# Editing a nanobody against a 2'-5' RNA ligase

The target was a 2'-5' RNA ligase, possibly a single domain of it, from an unclassified Chryseobacterium.

Target sequence: MREFTEKDLYELAEKIEEFKAKNSQAIKQPHITIGYQGDIESTNYANQIANRLTESGNNIESIILFSSGNAEDHYSISSAPDNSILVEIFSEK

Starting nanobody, numbered sequentially rather than by an antibody scheme: QVQLVESGGGLVQAGGSLRLSCAASGSISRINSMGWYRQAPGKQRELVAVITSSGRTIYADSVEGRSTISSDNAKNTVYLQLSSLKPEDTAVYYCNAGGFRSGGRYEILPYWGQGTQVTVSS

Folding the sequences together gives this model.
Amino acid sequence: MREFTEKDLYELAEKIEEFKAKNSQAIKQPHITIGYQGDIESTNYANQIANRLTESGNNIESIILFSSGNAEDHYSISSAPDNSILVEIFSEK
Amino acid sequence: QVQLVESGGGLVQAGGSLRLSCAASGSISRINSMGWYRQAPGKQRELVAVITSSGRTIYADSVEGRSTISSDNAKNTVYLQLSSLKPEDTAVYYCNAGGFRSGGRYEILPYWGQGTQVTVSS
């Protein structure tokens, strides 16, 4: 099972802030939506990320089962349909 | 433990409407969000709509403008109103409890109902 480390949190936090800066007019809801694929491993990894982001002061309002099909990265950042920040967590291959 | 029971599916003609219900029971006090997903034969399960404990909603593009998700907290029930139904909406619709929150921490434990069939005829 993947471990979400302190280094990973720093990198994710930077990516979230970069996304906000690039998309400030599109993001109307600054909270985070977590998307995950629902197998045991990705659920555990999603749980680690959700808790670490919450501890860092982020508001995680929504958690959804969602897959865009991209599997090379551990996660991606985009806009959710409600214009929140979507952190999509991919399953390991 | 959480139990989710869907109801309200059935056969309807194209252009018609249905309301699906999902009643939650068991250890439900910390459910953070509930949602509806659907799975057509030979396809992957896909998001339809989610509603959070604060009342925020998310809709998939395929049903936006044709669906409304709502909750009745007194009954621990979530509803999905589907309108302007099309044959491609034919699927088994599943209710989901997407996560649990306690003391500022998350526990992501997906619970699923058994599903309710929606069939839209032309």
């Amino acid at each position: 099972m993947r471990e979400f480390t302190e280094k990973d949190l720093y990198e994710l936090a930077e990516k979230i802030e970069e996304f906000k800066a690039k998309n400030s007019q599109a993001i109307k809801q600054p909270h985070i939506t977590i998307g995950y694929q629902g197998d045991i491993e990705s659920t555990n990894y999603a749980n680690q990320i959700a808790n670490r982001l919450t501890e860092s002061g982020n508001n995680i309002e929504s958690i959804i089962l969602f897959s865009s099909g991209n599997a090379e990265d551990h996660y991606s950042i985009s806009s959710a349909p409600d214009n929140s920040i979507l952190v999509e967590i991919f399953s390991e291959k | 433990q959480v139990q989710l029971v869907e109801s309200g599916g059935g056969l309807v003609q194209a252009g018609g409407s249905l309301r699906l219900s999902c009643a939650a029971s068991g250890s439900i006090s910390r459910i953070n969000s509930m949602g509806w997903y659907r799975q057509a034969p030979g396809k992957q399960r896909e998001l339809v709509a989610v509603i959070t404990s604060s009342g925020r909603t998310i809709y998939a593009d395929s049903v936006e403008g044709r669906s409304t998700i709502s909750s009745d907290n007194a009954k621990n029930t979530v509803y999905l109103q589907l309108s302007s139904l099309k044959p491609e909406d034919t699927a088994v619709y599943y209710c989901n409890a997407g996560g649990f929150r306690s003391g500022g921490r998350y526990e992501i434990l997906p619970y699923w109902g058994q599903g309710t069939q929606v069939t839209v005829s032309s």

All structures and binding effects here were computed, not measured.

## Step 1: S54→N/Y59→W/R105→S

The starting nanobody served as the first template, meaning the best design so far. Its S54 hydrogen-bonded to target E61, Y59 grazed target P81, and R105 lay against target N51 while forming a salt bridge with E55.

Seemingly, the variant's predicted affinity was lower than the template's. N54 lost the hydrogen bond and S105 the salt bridge, while W59 remained peripheral. Loosening the hold on both target glutamates probably hurt.

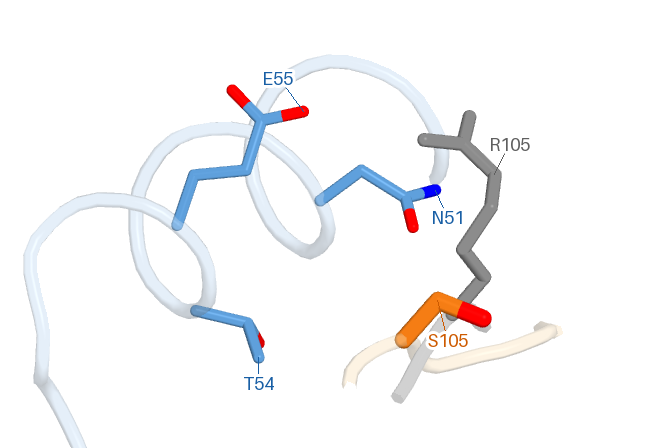
R105→S beside target N51, T54 and E55, with the old side chain gray, the new one orange and target residues blue. Only one of the repeated predictions is pictured each time, with dashes for its possible hydrogen bonds; the text counts only contacts that most of the models share.

## Step 2: I58→V

I58, in the nanobody's CDR2 loop, rested on target P81 and D82.

All told, the variant was predicted to bind more strongly, and it became the template. Valine, one carbon smaller, kept both partners, while framework Y37 moved from target L65 to I64 and F66. The local contacts did not explain the gain.

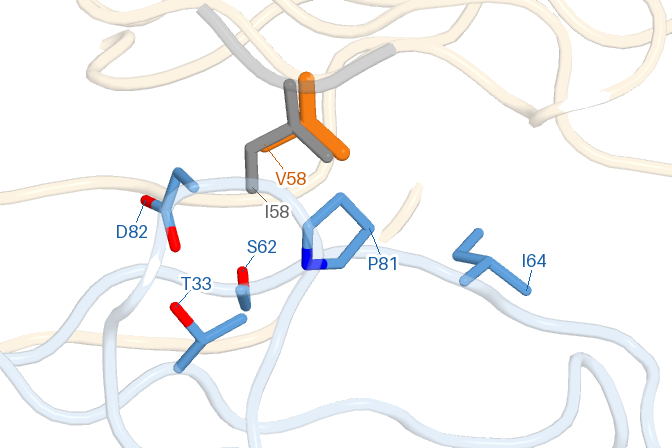
I58→V among target T33, S62, I64, P81 and D82.

## Step 3: T52→S/S102→R/Y106→F

T52 touched target E61, and S102 had no consistent partner. In CDR3, Y106 lay along target I60, E61 and S62, hydrogen-bonding to S62.

Relative to the template, these edits left the modelled interaction about as strong, and they were not kept. S52 gained a hydrogen bond to target E61, and R102 stayed unengaged. F106 gave up target S62 but reached I63 and bonded to N51 through its backbone. Gains and losses may have cancelled.

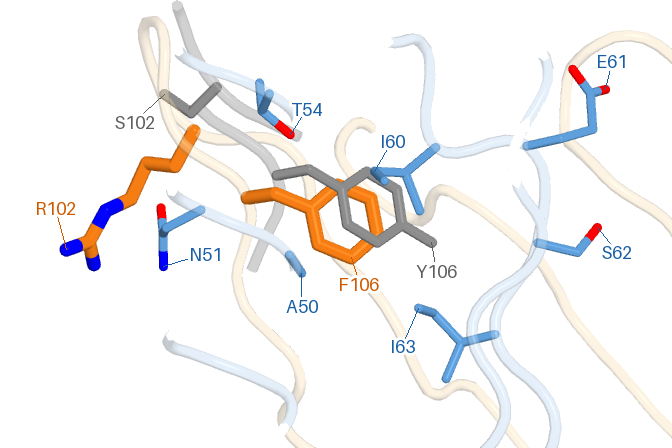
Y106→F and S102→R with target A50, N51, T54 and I60 through I63.

## Step 4: S54→K/R105→Q

In this template, S54 only brushed target E61, and R105 skimmed target N51 and T54.

The variant's computed affinity appeared far lower. It could not be placed reliably on the target, so no contacts could explain the drop.

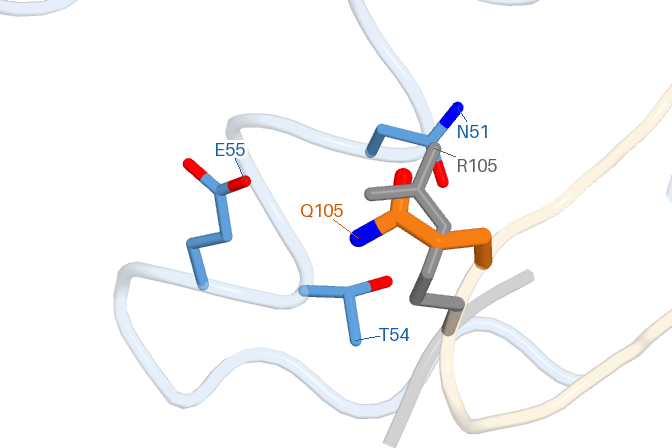
R105→Q near target N51, T54 and E55.

## Step 5: R56→M/Y106→F

R56 leaned on target H31 and formed a salt bridge with E61, while Y106 hydrogen-bonded to target S62.

Overall, the variant was expected to bind much like the template, which stayed in place. The nanobody shifted, setting M56 on target P81 and D82 and F106 on target I60, E61 and I63. New hydrogen bonds from binder N32 to the target backbone may have offset the lost salt bridge.

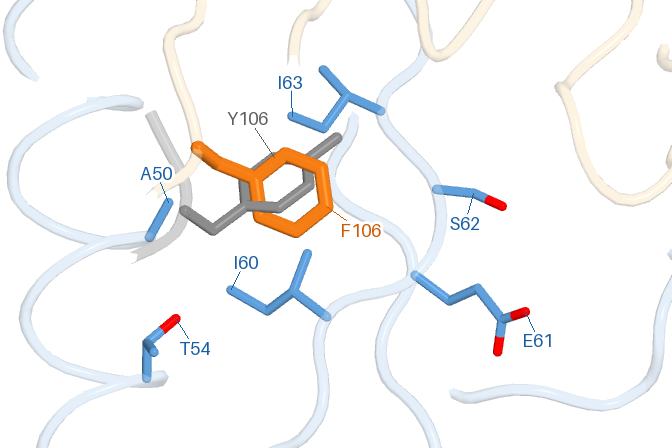
Y106→F with target A50, T54 and I60 through I63.

## Step 6: Y106→F

This edit removed only the hydroxyl of Y106, the residue hydrogen-bonded to target S62.

Compared with the template, it made the predicted interaction much weaker. The ring kept its neighbours but lost the hydrogen bonds. Unlike in steps 3 and 5, it did not reach target I63, suggesting that phenylalanine needed compensating contacts.

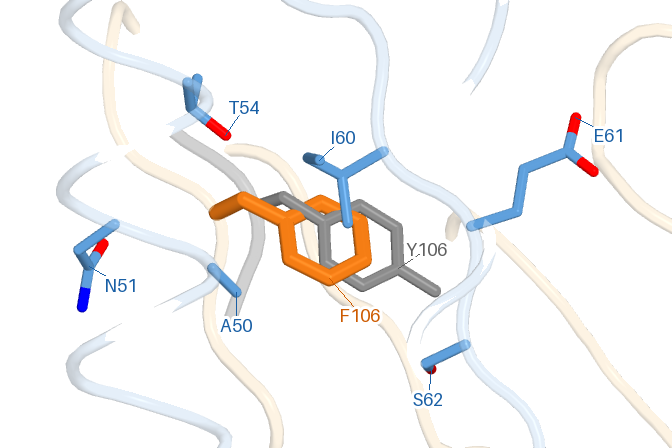
Y106→F with target A50, N51, T54 and I60 through S62.

## Step 7: V50→A/R56→K/Y59→W

Within CDR2, V50 touched target I63, R56 paired with target E61, and Y59 grazed target P81.

Predicted affinity seemed to fall far below the template's, and no dependable binding arrangement emerged. Alanine may have left a hydrophobic gap, though its effect was not isolated.

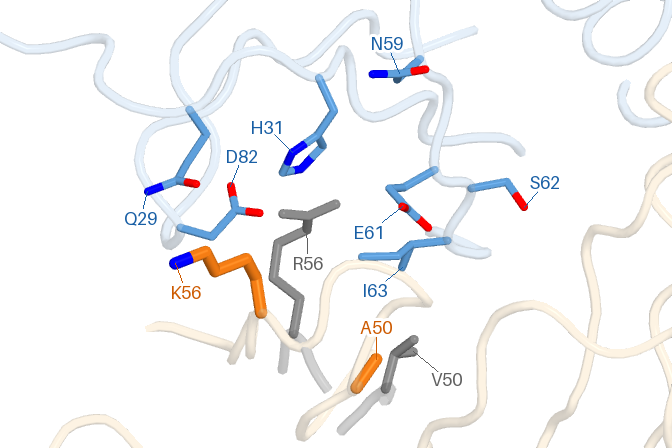
R56→K and V50→A with target residues including H31, E61 and I63.

## Step 8: I108→G

CDR3's I108 nestled among target Y36, A46, N47, A50 and S62, its backbone hydrogen-bonded to N47.

On balance, the variant bound far more weakly in the model. Glycine kept the backbone bond but lost all the packing, which probably mattered more than the new hydrogen bonds from binder T52 and S54 to target E61.

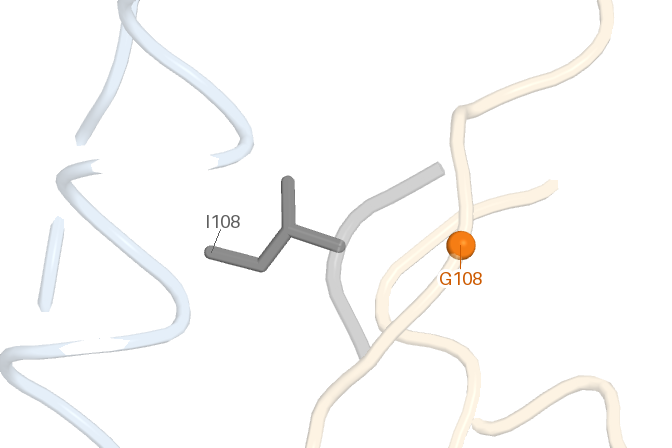
I108→G, with the old binder laid onto the new pose.

## Step 9: V58→I/Y106→V/I108→K

V58 sat on target P81 and D82, Y106 along target I60 through S62, and I108 between target Y36 and the neighbouring helix.

Against the template, these edits greatly weakened the computed interaction and left the pose uncertain. Losing an aromatic ring and putting a charge into a largely nonpolar pocket were both plausible costs.

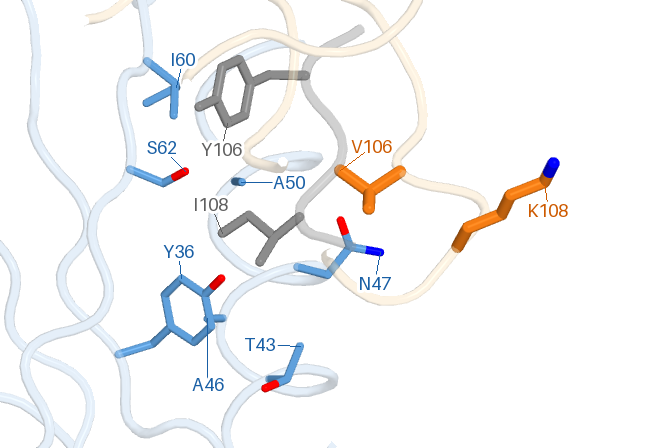
Y106→V and I108→K laid onto the template's pose, near target Y36, N47, I60 and S62.

## Step 10: N96→R

N96, at the base of CDR3, made only glancing contact with target I64.

The variant's expected affinity looked much lower than the template's, with no trustworthy placement. A long, charged arginine may not have fitted there.

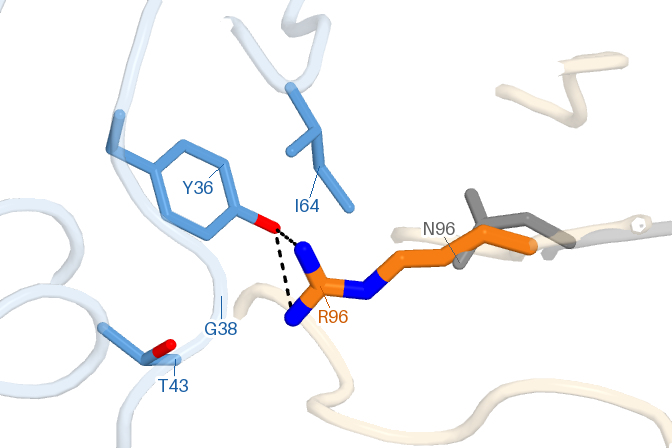
N96→R near target Y36, G38, T43 and I64.

## Step 11: N32→L/Y106→D/I108→P

CDR1's N32 had no steady partner, whereas Y106 bonded to target S62 and I108 to target N47.

Altogether, the variant was predicted to bind far more weakly, and its position was unresolved. Aspartate could have repelled target E61, and proline, which lacks a backbone NH, could have disturbed the loop.

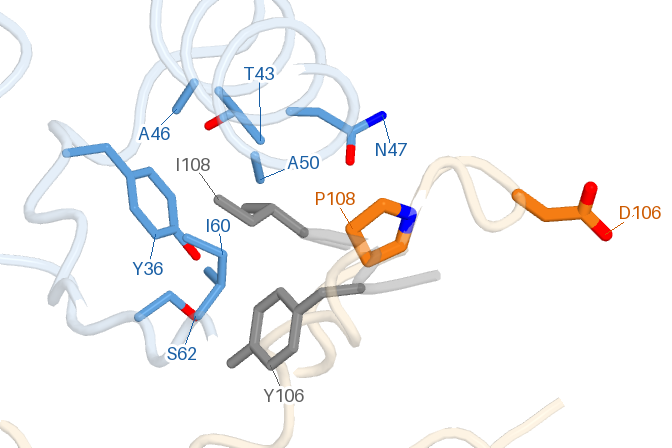
I108→P and Y106→D laid onto the template's pose, near target Y36, N47, I60 and S62.

## Step 12: S33→N/G104→D

S33 lightly touched target S62, as G104 did target T54.

Relative to the template, the pair made the modelled interaction much weaker. Yet N33 settled against target S62 and I63 and bonded to the I63 backbone, while D104 still skimmed target T54. These contacts did not account for the loss.

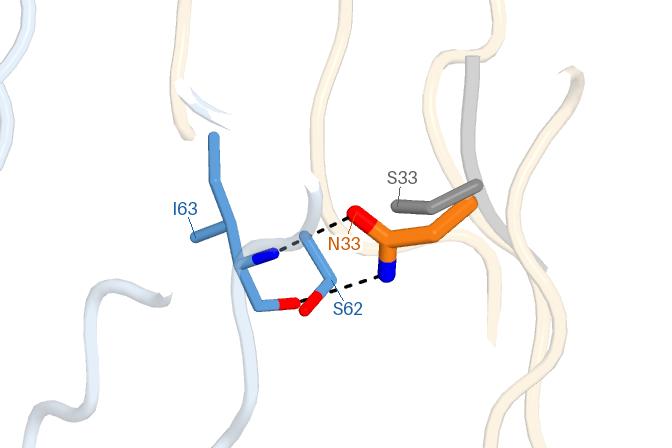
S33→N beside target S62 and I63.

## Step 13: V50→L/I108→V

V50 rested on target I63, and I108 filled the pocket beside target Y36.

Apparently, computed affinity was far below the template's, and the complex was too uncertain to read. Both edits preserved hydrophobicity, so size or shape probably mattered at one or both sites.

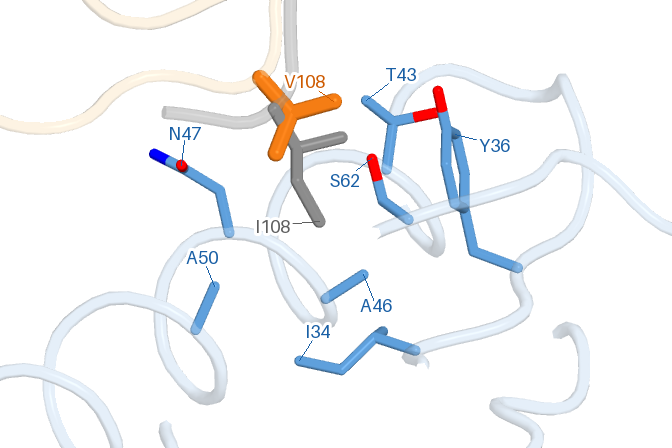
I108→V laid onto the template's pose, near target Y36, A46, N47 and A50.

## Step 14: R56→K/G99→L/R105→E

R56 paired with target E61, G99 brushed target S62, and R105 skimmed target N51 and T54.

In sum, the variant was expected to bind much more weakly, without a reliable pose. Leucine may have crowded CDR3, or the new glutamate may have repelled target E55.

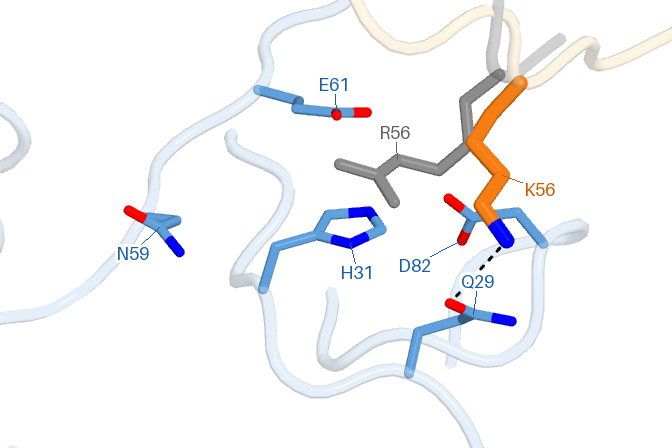
R56→K among target Q29, H31, N59, E61 and D82.

## Step 15: N96→K/I108→T

N96 grazed target I64, while I108 pressed against target Y36 and the helix.

Next to the template, these edits sharply weakened the predicted interaction, leaving no credible placement. Added charge at 96 and lost hydrophobic bulk at 108 were both suspects, given steps 10 and 8.

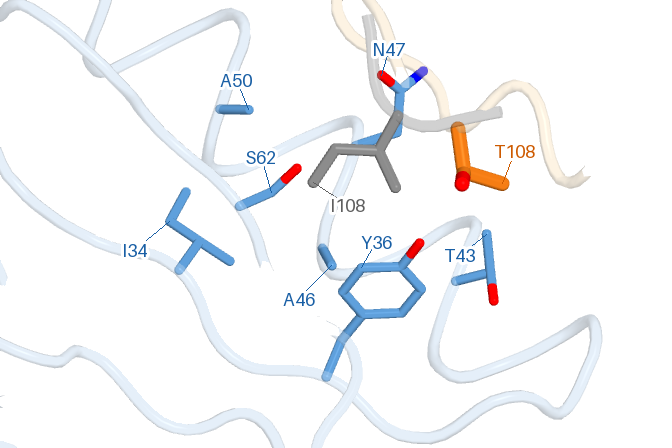
I108→T laid onto the template's pose, near target Y36, A46, N47 and A50.

## Step 16: R56→T/I108→W

R56 contacted target H31 and E61, and I108 occupied the pocket by target Y36.

The variant's modelled affinity seemed far lower, and its binding geometry was unclear. Tryptophan may have overfilled the pocket, though threonine could also have contributed.

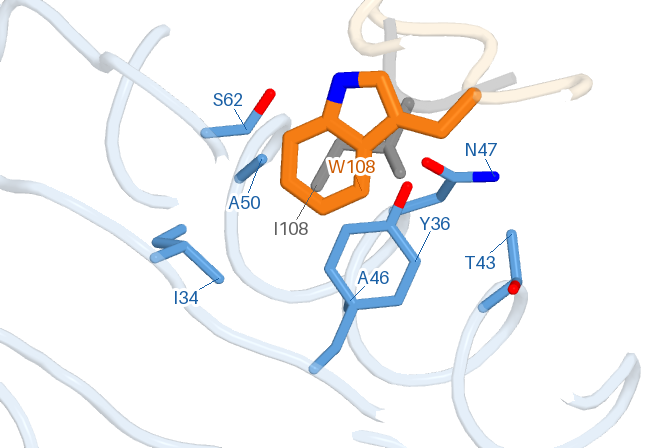
I108→W near target Y36, A46, N47 and A50.

## Step 17: T52→S/V58→I/Y106→F

T52 touched target E61, V58 sat on target P81 and D82, and Y106 hydrogen-bonded to target S62.

All told, the variant was predicted to bind more strongly and became the template, reversing step 2's edit. S52 hydrogen-bonded to target E61, I58 additionally reached target I64, and F106 lay on target A50, I60 and I63. That nonpolar patch plausibly suited phenylalanine, but given step 6, the gain apparently depended on the combination.

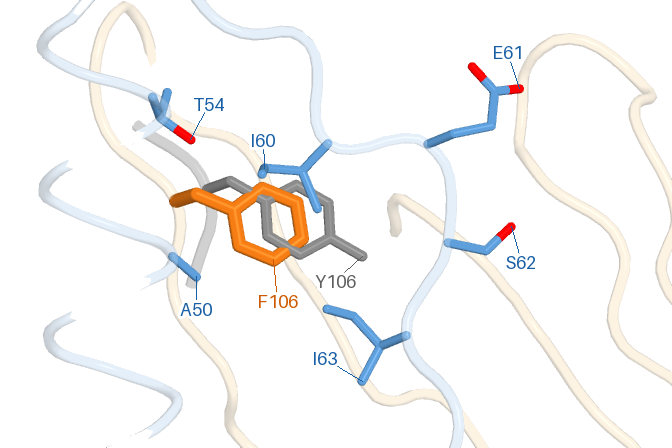
Y106→F with target A50, T54 and I60 through I63.

## Step 18: R56→K/I108→L

In the new template, R56 touched target H31 and E61 and formed a salt bridge with D82. I108 contacted target Y36, A46, N47 and I63.

Relative to that template, the edits strengthened the predicted interaction, and both were kept. K56 retained only target E61, while L108 preserved isoleucine's contacts. Elsewhere, binder G98 gained a backbone hydrogen bond to target Y36, and binder N96 met target L65. Leucine's different branching may have let CDR3 settle better, although neither edit was tested alone.

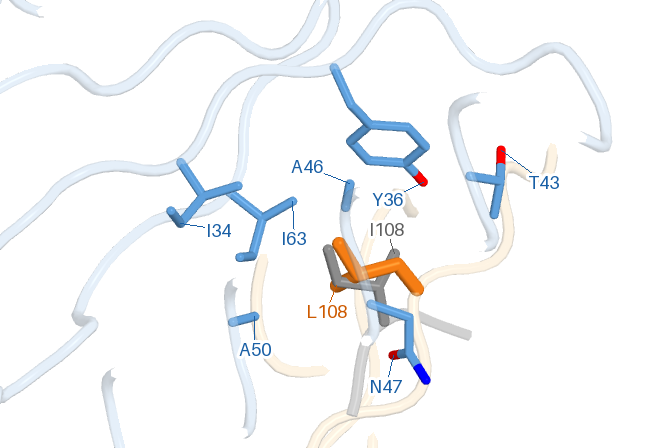
I108→L near target Y36, A46, N47 and I63.

## The final design: T52→S/R56→K/Y106→F/I108→L

Step 18 gave the best design, with a confidently modelled interface and far stronger predicted binding than the start.

Final sequence: QVQLVESGGGLVQAGGSLRLSCAASGSISRINSMGWYRQAPGKQRELVAVISSSGKTIYADSVEGRSTISSDNAKNTVYLQLSSLKPEDTAVYYCNAGGFRSGGRFELLPYWGQGTQVTVSS

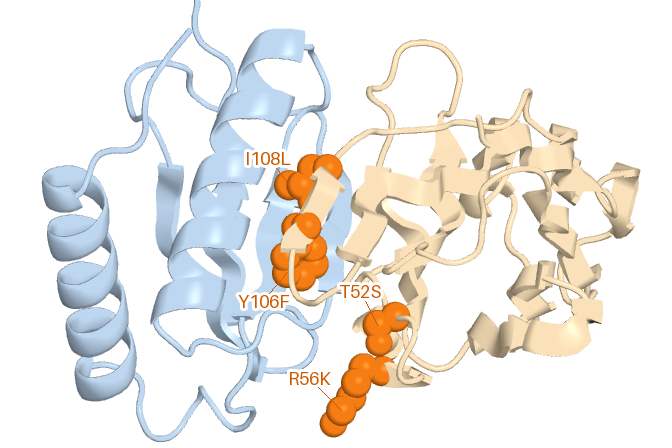
The final complex, with the target pale blue, the binder pale orange and side chains that differ from the start as orange spheres.

## What this target wants

The predictions favored two hydrophobic anchors in CDR3. Binder position 108 suited leucine or isoleucine, tucked between target Y36 and the helix with a backbone bond to N47. Position 106 suited an aromatic ring near target I60, with phenylalanine holding up only in combinations where it also reached target I63.

Around these anchors, the favored design offered target E61 small hydrogen-bonding side chains at 52 and 54, and paired R105 with target E55. Binder V50 and I58 supplied nonpolar packing, while framework Y37 and W112 covered target L65. A salt bridge from position 56 appeared dispensable.

The predictions disfavored glycine at 108 and arginine at 96. Variants with smaller, polar, charged or much bulkier residues at 108, nonaromatic residues at 106, a resized V50 or a replaced R105 also fared poorly, though accompanying edits make those warnings less certain.